# Mutating a minibinder against FAD-dependent thymidylate synthase

Target, FAD-dependent thymidylate synthase: MSESQIKVEYVDHMGSDLSVVNAARVSFGKKHEEFDEVKDAKLIKYLASHKHISPFGHCFASFHVKAPVFVARQLVKHKFLRWNEISRRYVDDEPEFYVPDEWRGRSPDKKQGSEGEVAYDYDKYLLHADQRPGYGIDRVCLEEYKDMLAAGICPEQARMVLPQSMMTEWYWSGSLDAFSDMCNLRCKPDTQLESQLVANQIDEKMSELFPISWKNLRKN

Starting binder, 65 residues: GKEELVERKLKELDRQSKEYQKNIVQQMKKNGYRGKEIEYYKKFAKEDADDIAEEYRKDILKILE

Folding the sequences together gives this model.
Amino acid sequence: MSESQIKVEYVDHMGSDLSVVNAARVSFGKKHEEFDEVKDAKLIKYLASHKHISPFGHCFASFHVKAPVFVARQLVKHKFLRWNEISRRYVDDEPEFYVPDEWRGRSPDKKQGSEGEVAYDYDKYLLHADQRPGYGIDRVCLEEYKDMLAAGICPEQARMVLPQSMMTEWYWSGSLDAFSDMCNLRCKPDTQLESQLVANQIDEKMSELFPISWKNLRKN
Amino acid sequence: GKEELVERKLKELDRQSKEYQKNIVQQMKKNGYRGKEIEYYKKFAKEDADDIAEEYRKDILKILE
Repeated sequence: MSESQIKVEYVDHMGSDLSVVNAARVSFGKKHEEFDEVKDAKLIKYLASHKHISPFGHCFASFHVKAPVFVARQLVKHKFLRWNEISRRYVDDEPEFYVPDEWRGRSPDKKQGSEGEVAYDYDKYLLHADQRPGYGIDRVCLEEYKDMLAAGICPEQARMVLPQSMMTEWYWSGSLDAFSDMCNLRCKPDTQLESQLVANQIDEKMSELFPISWKNLRKN
Repeated sequence: GKEELVERKLKELDRQSKEYQKNIVQQMKKNGYRGKEIEYYKKFAKEDADDIAEEYRKDILKILE
């Protein structure tokens, strides 16, 4: 299942809804010790709704993401999020490949990249009944990669034959407002489905960690 | 004595409250809000500041107890 292959694991965070409030009220010289569900929530709503973003920058989160390379190439472009990805320059352990649940057709709407389901024989490279279905051309790429390594080609060069469906992993860390900007874009229905699967998992976890701030920073 | 300490702390609290209010309004002006919106934010900032200042005022006055 696509959702089980594309995983976001929570690593750690700093701050809370109370941290946002105390940063915003720093001039008072004393911190609130408990979150006030009326007064403090009202302040957070005004700050987020009116682009007073600085207080939200004092909260951080870190995630460990597993997703295919073609998703990583899209998501790495988000500003103000720190990205540290695994490298196959020196390591040659066997890669995994993303197997989609379905093939999607082209959308007639320019704002959407896909619409509907298309039947496609991705398994045409199966030569024997015991070969793994769903890997398609990825199986051929994997066999070539293994052959190149066995011939003595270094991993940093042999990896060139691995396809964009190859699974990768990265640490993704940043501030509360930076993640909310990412989710405001990538949770939209017209975003590529595989990228939505990453963003939706972050969206869910962030709403648990910073319930008042996240609710007000997110655009639905 | 204690009365003089409390008086200084209350004056400082008033200054802090006014600074907080000014900072909120100033940031909203930087964000492009004007006219009726700024008046609304002045009112909001004063209400928030007064509520918080009252909490701290009660704590300061406990020094006299």

The binder's two helices cover a site that runs from target R25, S27, F28 and K30, across a helical face bearing K42, L43 and Y46, to H50, K51 and H52. All structures and outcomes here are computed, not measured, so real binding may differ.

Each mutant is built on the incumbent, the best design so far. Residues belong to the binder unless marked as the target's.

## S17G, N23S and N31H

In helix 1, S17 touches target F28, while N23 and N31 hydrogen-bond to target S27 and the target K51 backbone, respectively. The mutant underperforms in silico. It has no reliable pose; lost hydrogen bonds or a helix loosened by glycine could be responsible.

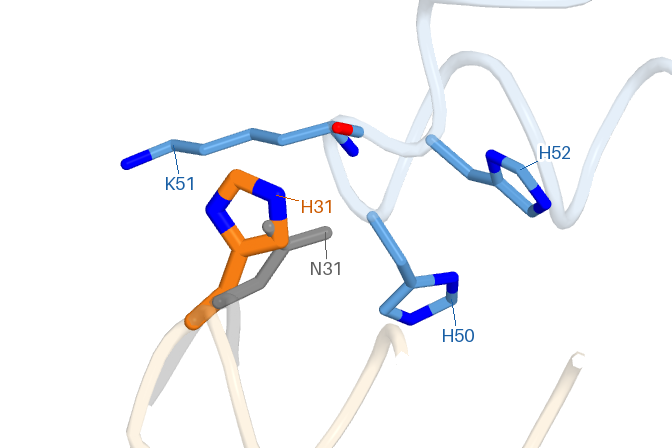
N31H overlaid on the earlier pose near target H50, K51 and H52, with the old side chain gray, the new orange and target residues blue. In every panel, a dashed line is a polar contact in that particular model; the text counts only contacts that most of the models share.

## Y20W, M28S and Y41A

Y20 lies against target R25 and F28, and M28 against target H50 and H52. From helix 2, Y41 contacts target Y46 and hydrogen-bonds to target H50. This mutant is a far better predicted binder and becomes the incumbent.

W20 adds contacts with target S27, L43 and the A24 backbone, although E19 and N23 lose their interactions with target S27. S28 hydrogen-bonds to target Y46 and H52. A41 makes little contact, but I24, Y33 and Y40 gain interactions nearby. Removing bulk may let this end settle closer, though no mutation is isolated.

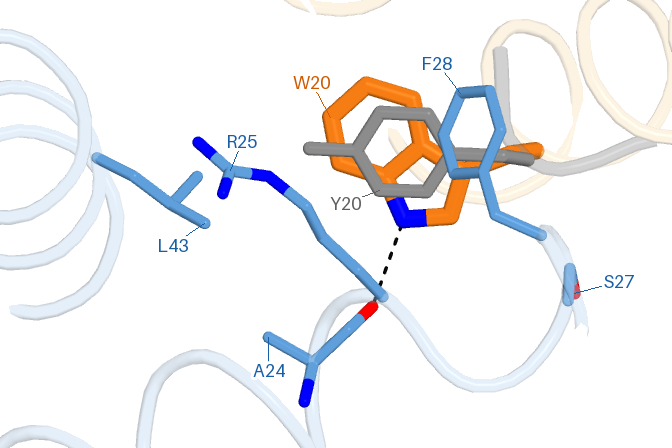
Y20W with target A24, R25, S27, F28 and L43.

## A41M and F44M

A41 only grazes target Y46, whereas F44, a turn further along helix 2, rests on target K42, L43 and Y46. The predicted effect is strongly negative. No dependable pose emerges. Methionine may crowd position 41, replace the flat ring at 44 poorly, or both.

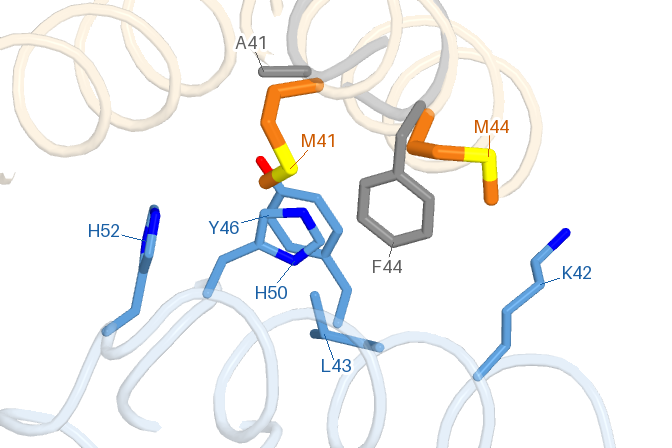
F44M and A41M overlaid on the earlier pose, with target K42, L43, Y46, H50 and H52.

## L13F, F44K and I60L

L13 touches target F28, F44 covers the patch around target L43, and I60 has no consistent partner. The mutant comes out far behind in the prediction and cannot be placed with confidence. Lysine on a hydrophobic patch beside positively charged target K42 is a plausible cause, but the other mutations may contribute.

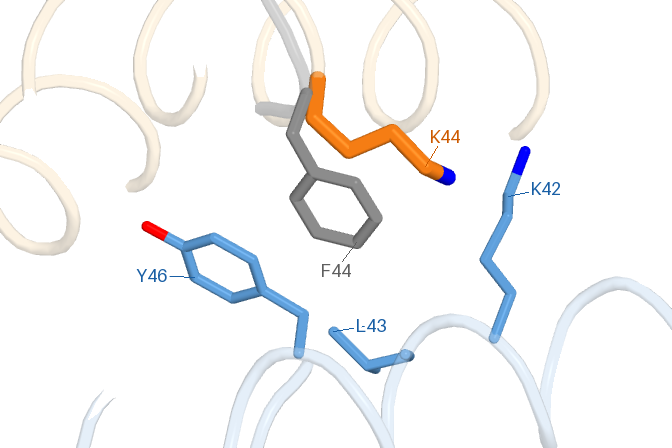
F44K overlaid on the earlier pose, with target K42, L43 and Y46.

## N23T and I24S

N23 now just brushes target S27, and I24 sits against target Y46 and H52. Predicted binding is essentially unchanged, so the incumbent stays. Both new residues make little contact; an added hydrogen bond from S28 to target H50 may compensate.

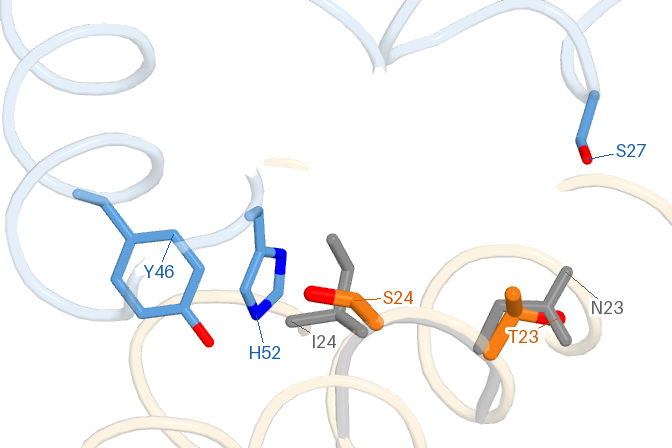
I24S and N23T with target S27, Y46 and H52.

## S28T

S28, late in helix 1, hydrogen-bonds to target Y46 and H52. Threonine outperforms it in silico and is carried forward. The same bonds persist, so contacts do not explain the gain. The extra methyl might help hold the hydroxyl in position.

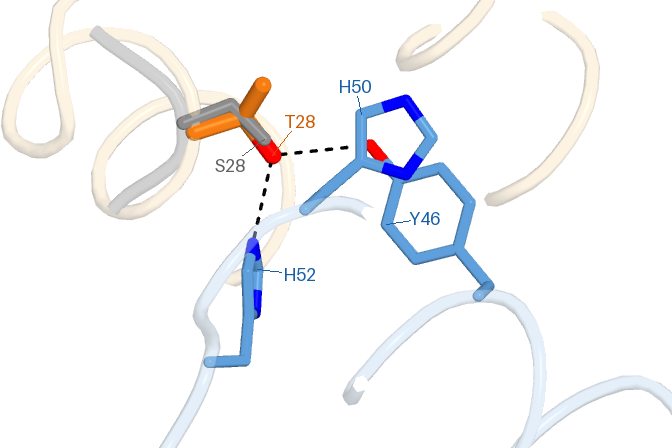
S28T with target Y46, H50 and H52.

## S17A, R34K and Y56A

S17 and Y56 both touch target F28, and Y56 also contacts target K30 and bonds to its backbone. Loop residue R34 has no lasting contact. The prediction is about level, and the mutations are not kept. A56 gives up most of tyrosine's contacts, but A17 still meets target F28 and A49 joins it, perhaps offsetting the loss.

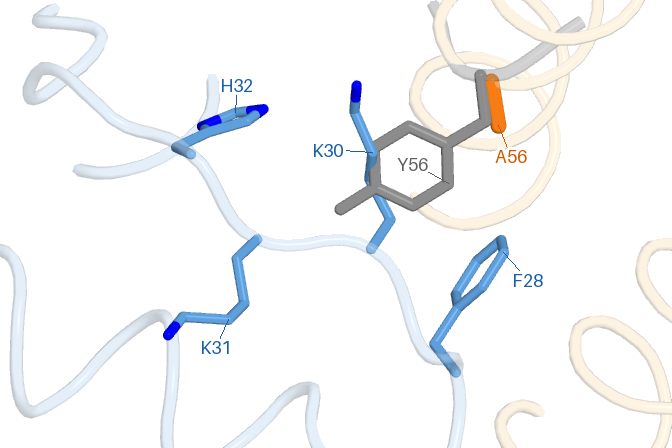
Y56A with target F28, K30, K31 and H32.

## Y33H

From the connecting loop, Y33 leans on target H50 and hydrogen-bonds to the target S49 backbone. The mutation is predicted to weaken binding. H33 keeps the packing but loses the bond, probably because it cannot reach as far as tyrosine's hydroxyl.

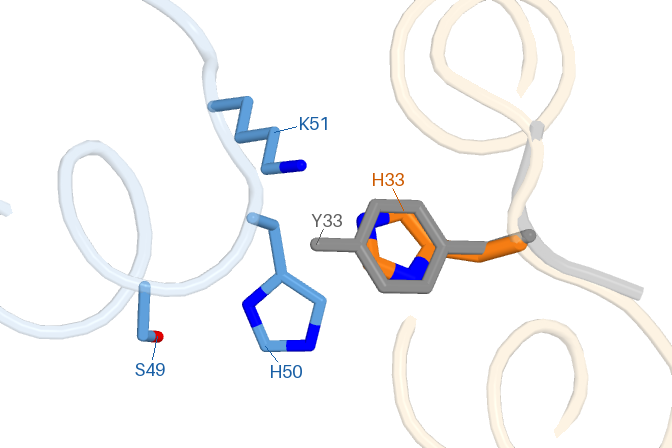
Y33H with target S49, H50 and K51.

## F44I

The F44 ring spans target K42, L43 and Y46. Isoleucine makes a much poorer predicted binder. It loses target L43, several helix 1 contacts disappear, and binder K43 ends up near the like charge of target K42. A shorter, branched side chain apparently cannot seat the binder as the ring does.

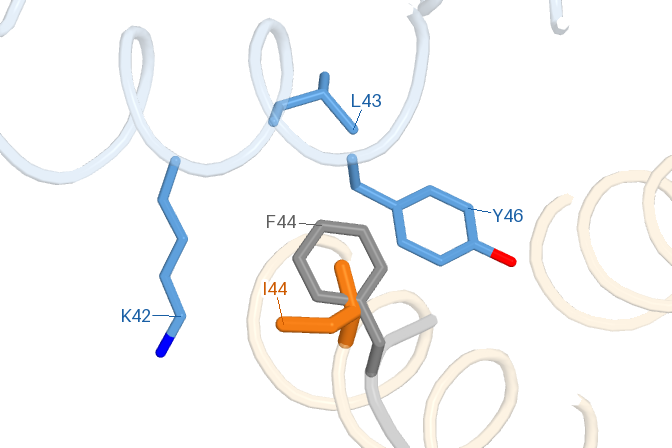
F44I with target K42, L43 and Y46.

## F44Y

Here the same ring, on target K42, L43 and Y46, acquires a hydroxyl. The mutant underperforms in silico, though less severely than F44I. Y44 retains those partners and adds a hydrogen bond to the target L43 backbone. Accommodating a polar group there may cost more than the bond returns.

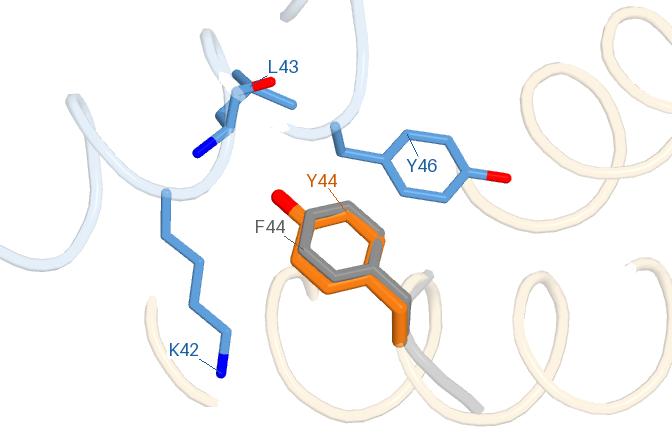
F44Y with target K42, L43 and Y46.

## Q27D and N31E

Q27 rests on target H52, while N31 hydrogen-bonds to the backbone of target H50 and K51. The predicted effect is negative. D27 still touches target H52 and E31 touches target K51, but the backbone bonds from position 31 vanish. That may matter, since a carboxylate cannot donate hydrogen bonds as an amide can.

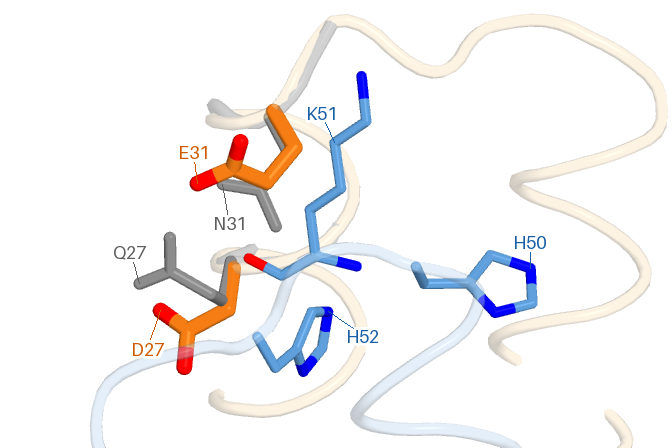
N31E and Q27D with target H50, K51 and H52.

## I24V and D59K

I24 contacts target Y46 and H52, and D59 forms a salt bridge with target K30. The mutant roughly ties in the prediction, leaving the incumbent in place. V24 keeps only target Y46, and the salt bridge goes. New contacts from Q16 and I52 to target K30 may make up for this.

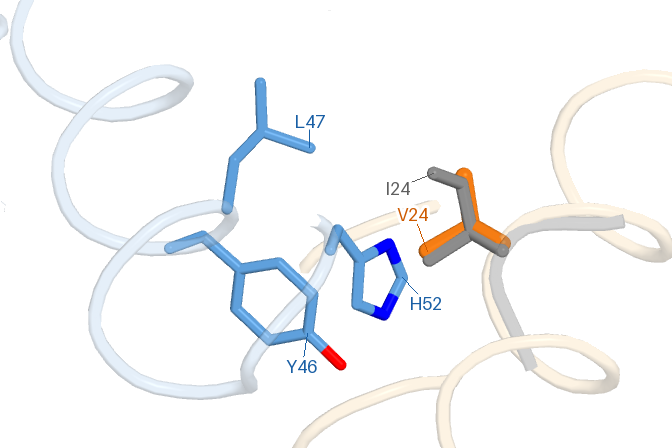
I24V with target Y46, L47 and H52.

## T28D and N31S

T28 bonds to target Y46 and H52, and N31 to the neighboring target backbone. This pair comes out behind in the prediction. D28 preserves its hydrogen bonds, whereas S31 scarcely reaches target H50 and K51. Either the lost backbone bonds or a partly buried charge at 28 could explain it.

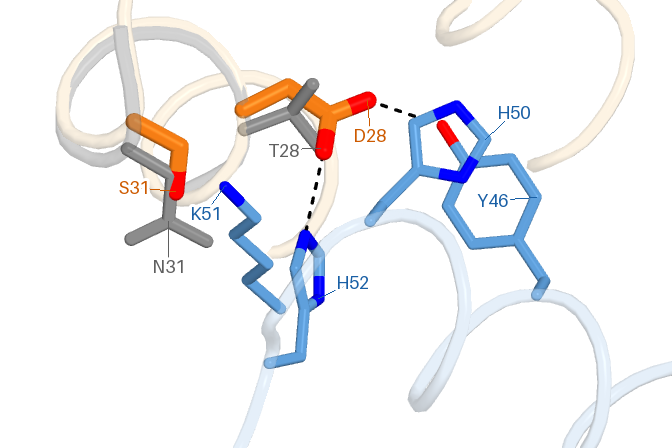
T28D and N31S with target Y46, H50, K51 and H52.

## S17T

S17 sits directly against the ring of target F28. The threonine mutant is a poorer predicted binder. T17 hardly touches that ring, and L13 loses it too, suggesting that a branched side chain fits badly here.

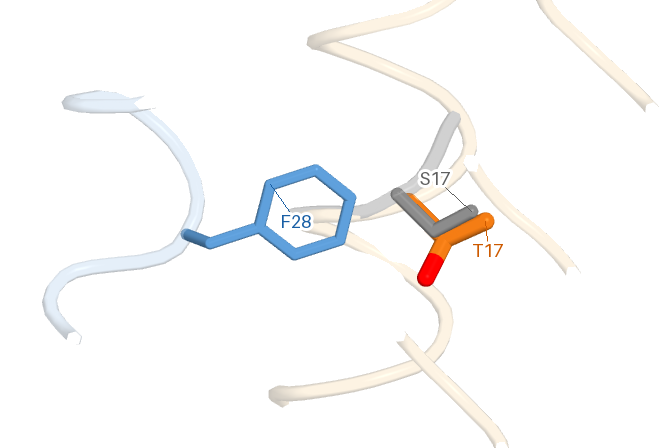
S17T with target F28.

## R34K and E37D

R34 has no stable target partner, and E37, early in helix 2, only skims target H50. The predicted effect is neutral, and neither mutation is retained. Neither replacement engages the target, as seems reasonable for conservative changes at the rim.

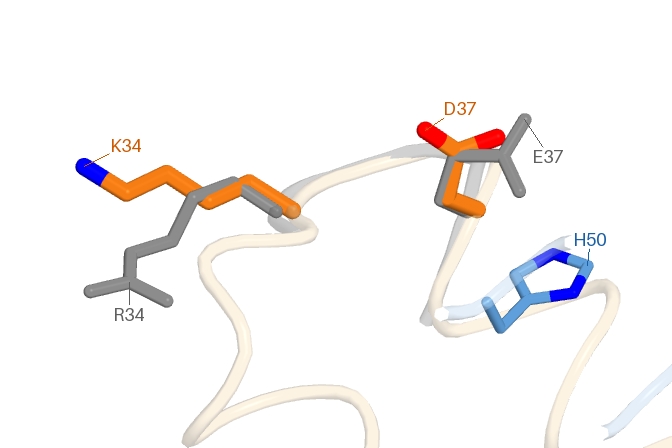
E37D and R34K with target H50.

## L13V and W20Y

L13 touches target F28. W20 contacts target R25, S27, F28 and L43 and bonds to the target A24 backbone. The pair is predicted to strengthen binding, and this mutant becomes the incumbent.

V13 makes only marginal contact, and Y20 keeps just target R25 and F28. However, E19 and N23 regain target S27, and A49 meets target F28. Smaller side chains may let their neighbors approach, although the two effects cannot be separated. The result also suggests that tryptophan is not needed for the earlier gain.

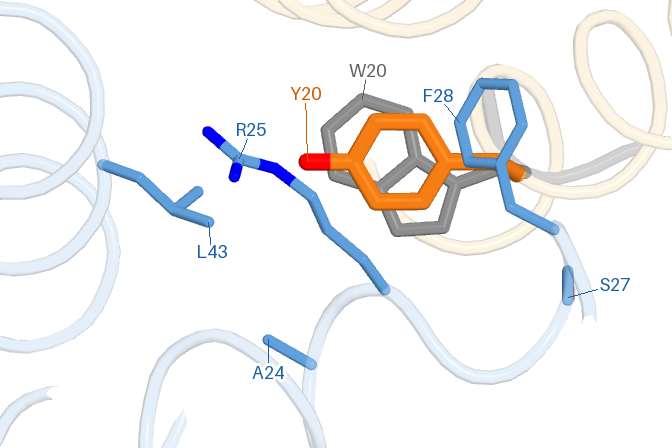
W20Y with target A24, R25, S27, F28 and L43.

## S17V and A49W

S17 and A49 touch target F28 from different helices. The mutant underperforms badly in silico. W49 reaches target R25 and F28, but V17 and Y20 lose target F28, and Q16 and E19 lose target S27. Added bulk at either position probably pushes helix 1 away.

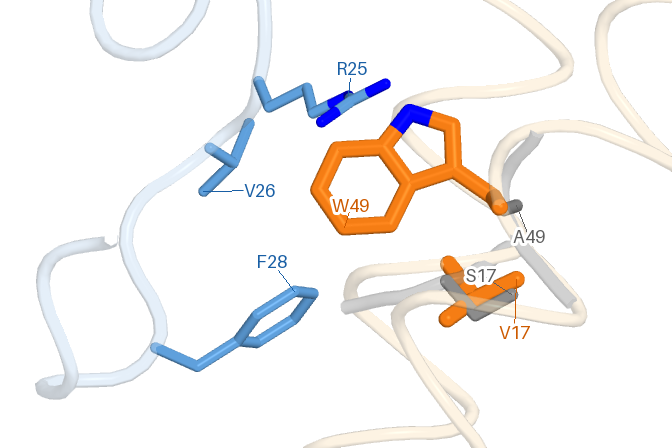
A49W and S17V with target R25, V26 and F28.

## The final design and what the target favors

Best design overall: GKEELVERKLKEVDRQSKEYQKNIVQQTKKNGYRGKEIEYAKKFAKEDADDIAEEYRKDILKILE

It differs from the start by L13V, M28T and Y41A, and is a far better predicted binder with a confidently modelled interface.

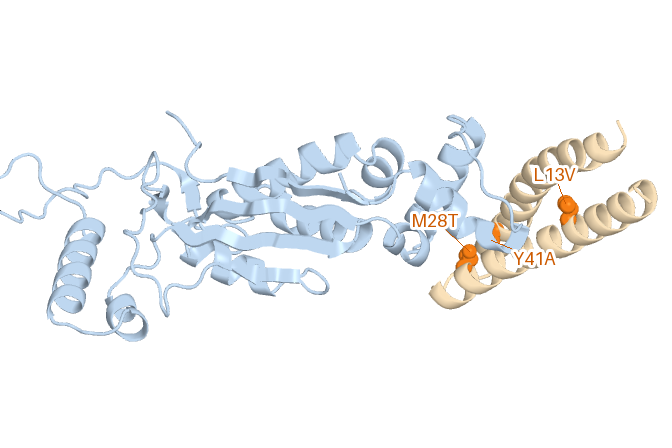
The final complex, with the target pale blue, the binder pale orange and side chains that differ from the start as orange spheres.

The predictions favor phenylalanine at 44, across target K42, L43 and Y46; even tyrosine is poorer. Around target F28 they favor a small, unbranched residue at 17 and, less certainly, alanine at 49, alongside packing from Y20 and I52.

Near target Y46 and S49 through H52, they favor well-placed hydrogen bonds: threonine at 28, tyrosine at 33 and probably asparagine at 31. Little bulk at 41 also appears helpful, though it is only tested in combination. D48 and E55 pair with target R25 and K39 but are never varied.

Positions 24, 34, 37, 56 and 59 tolerate the combinations tried. The predictions argue against replacing F44, crowding target F28 or giving up the hydrogen bonds to the backbone of target S49 through K51.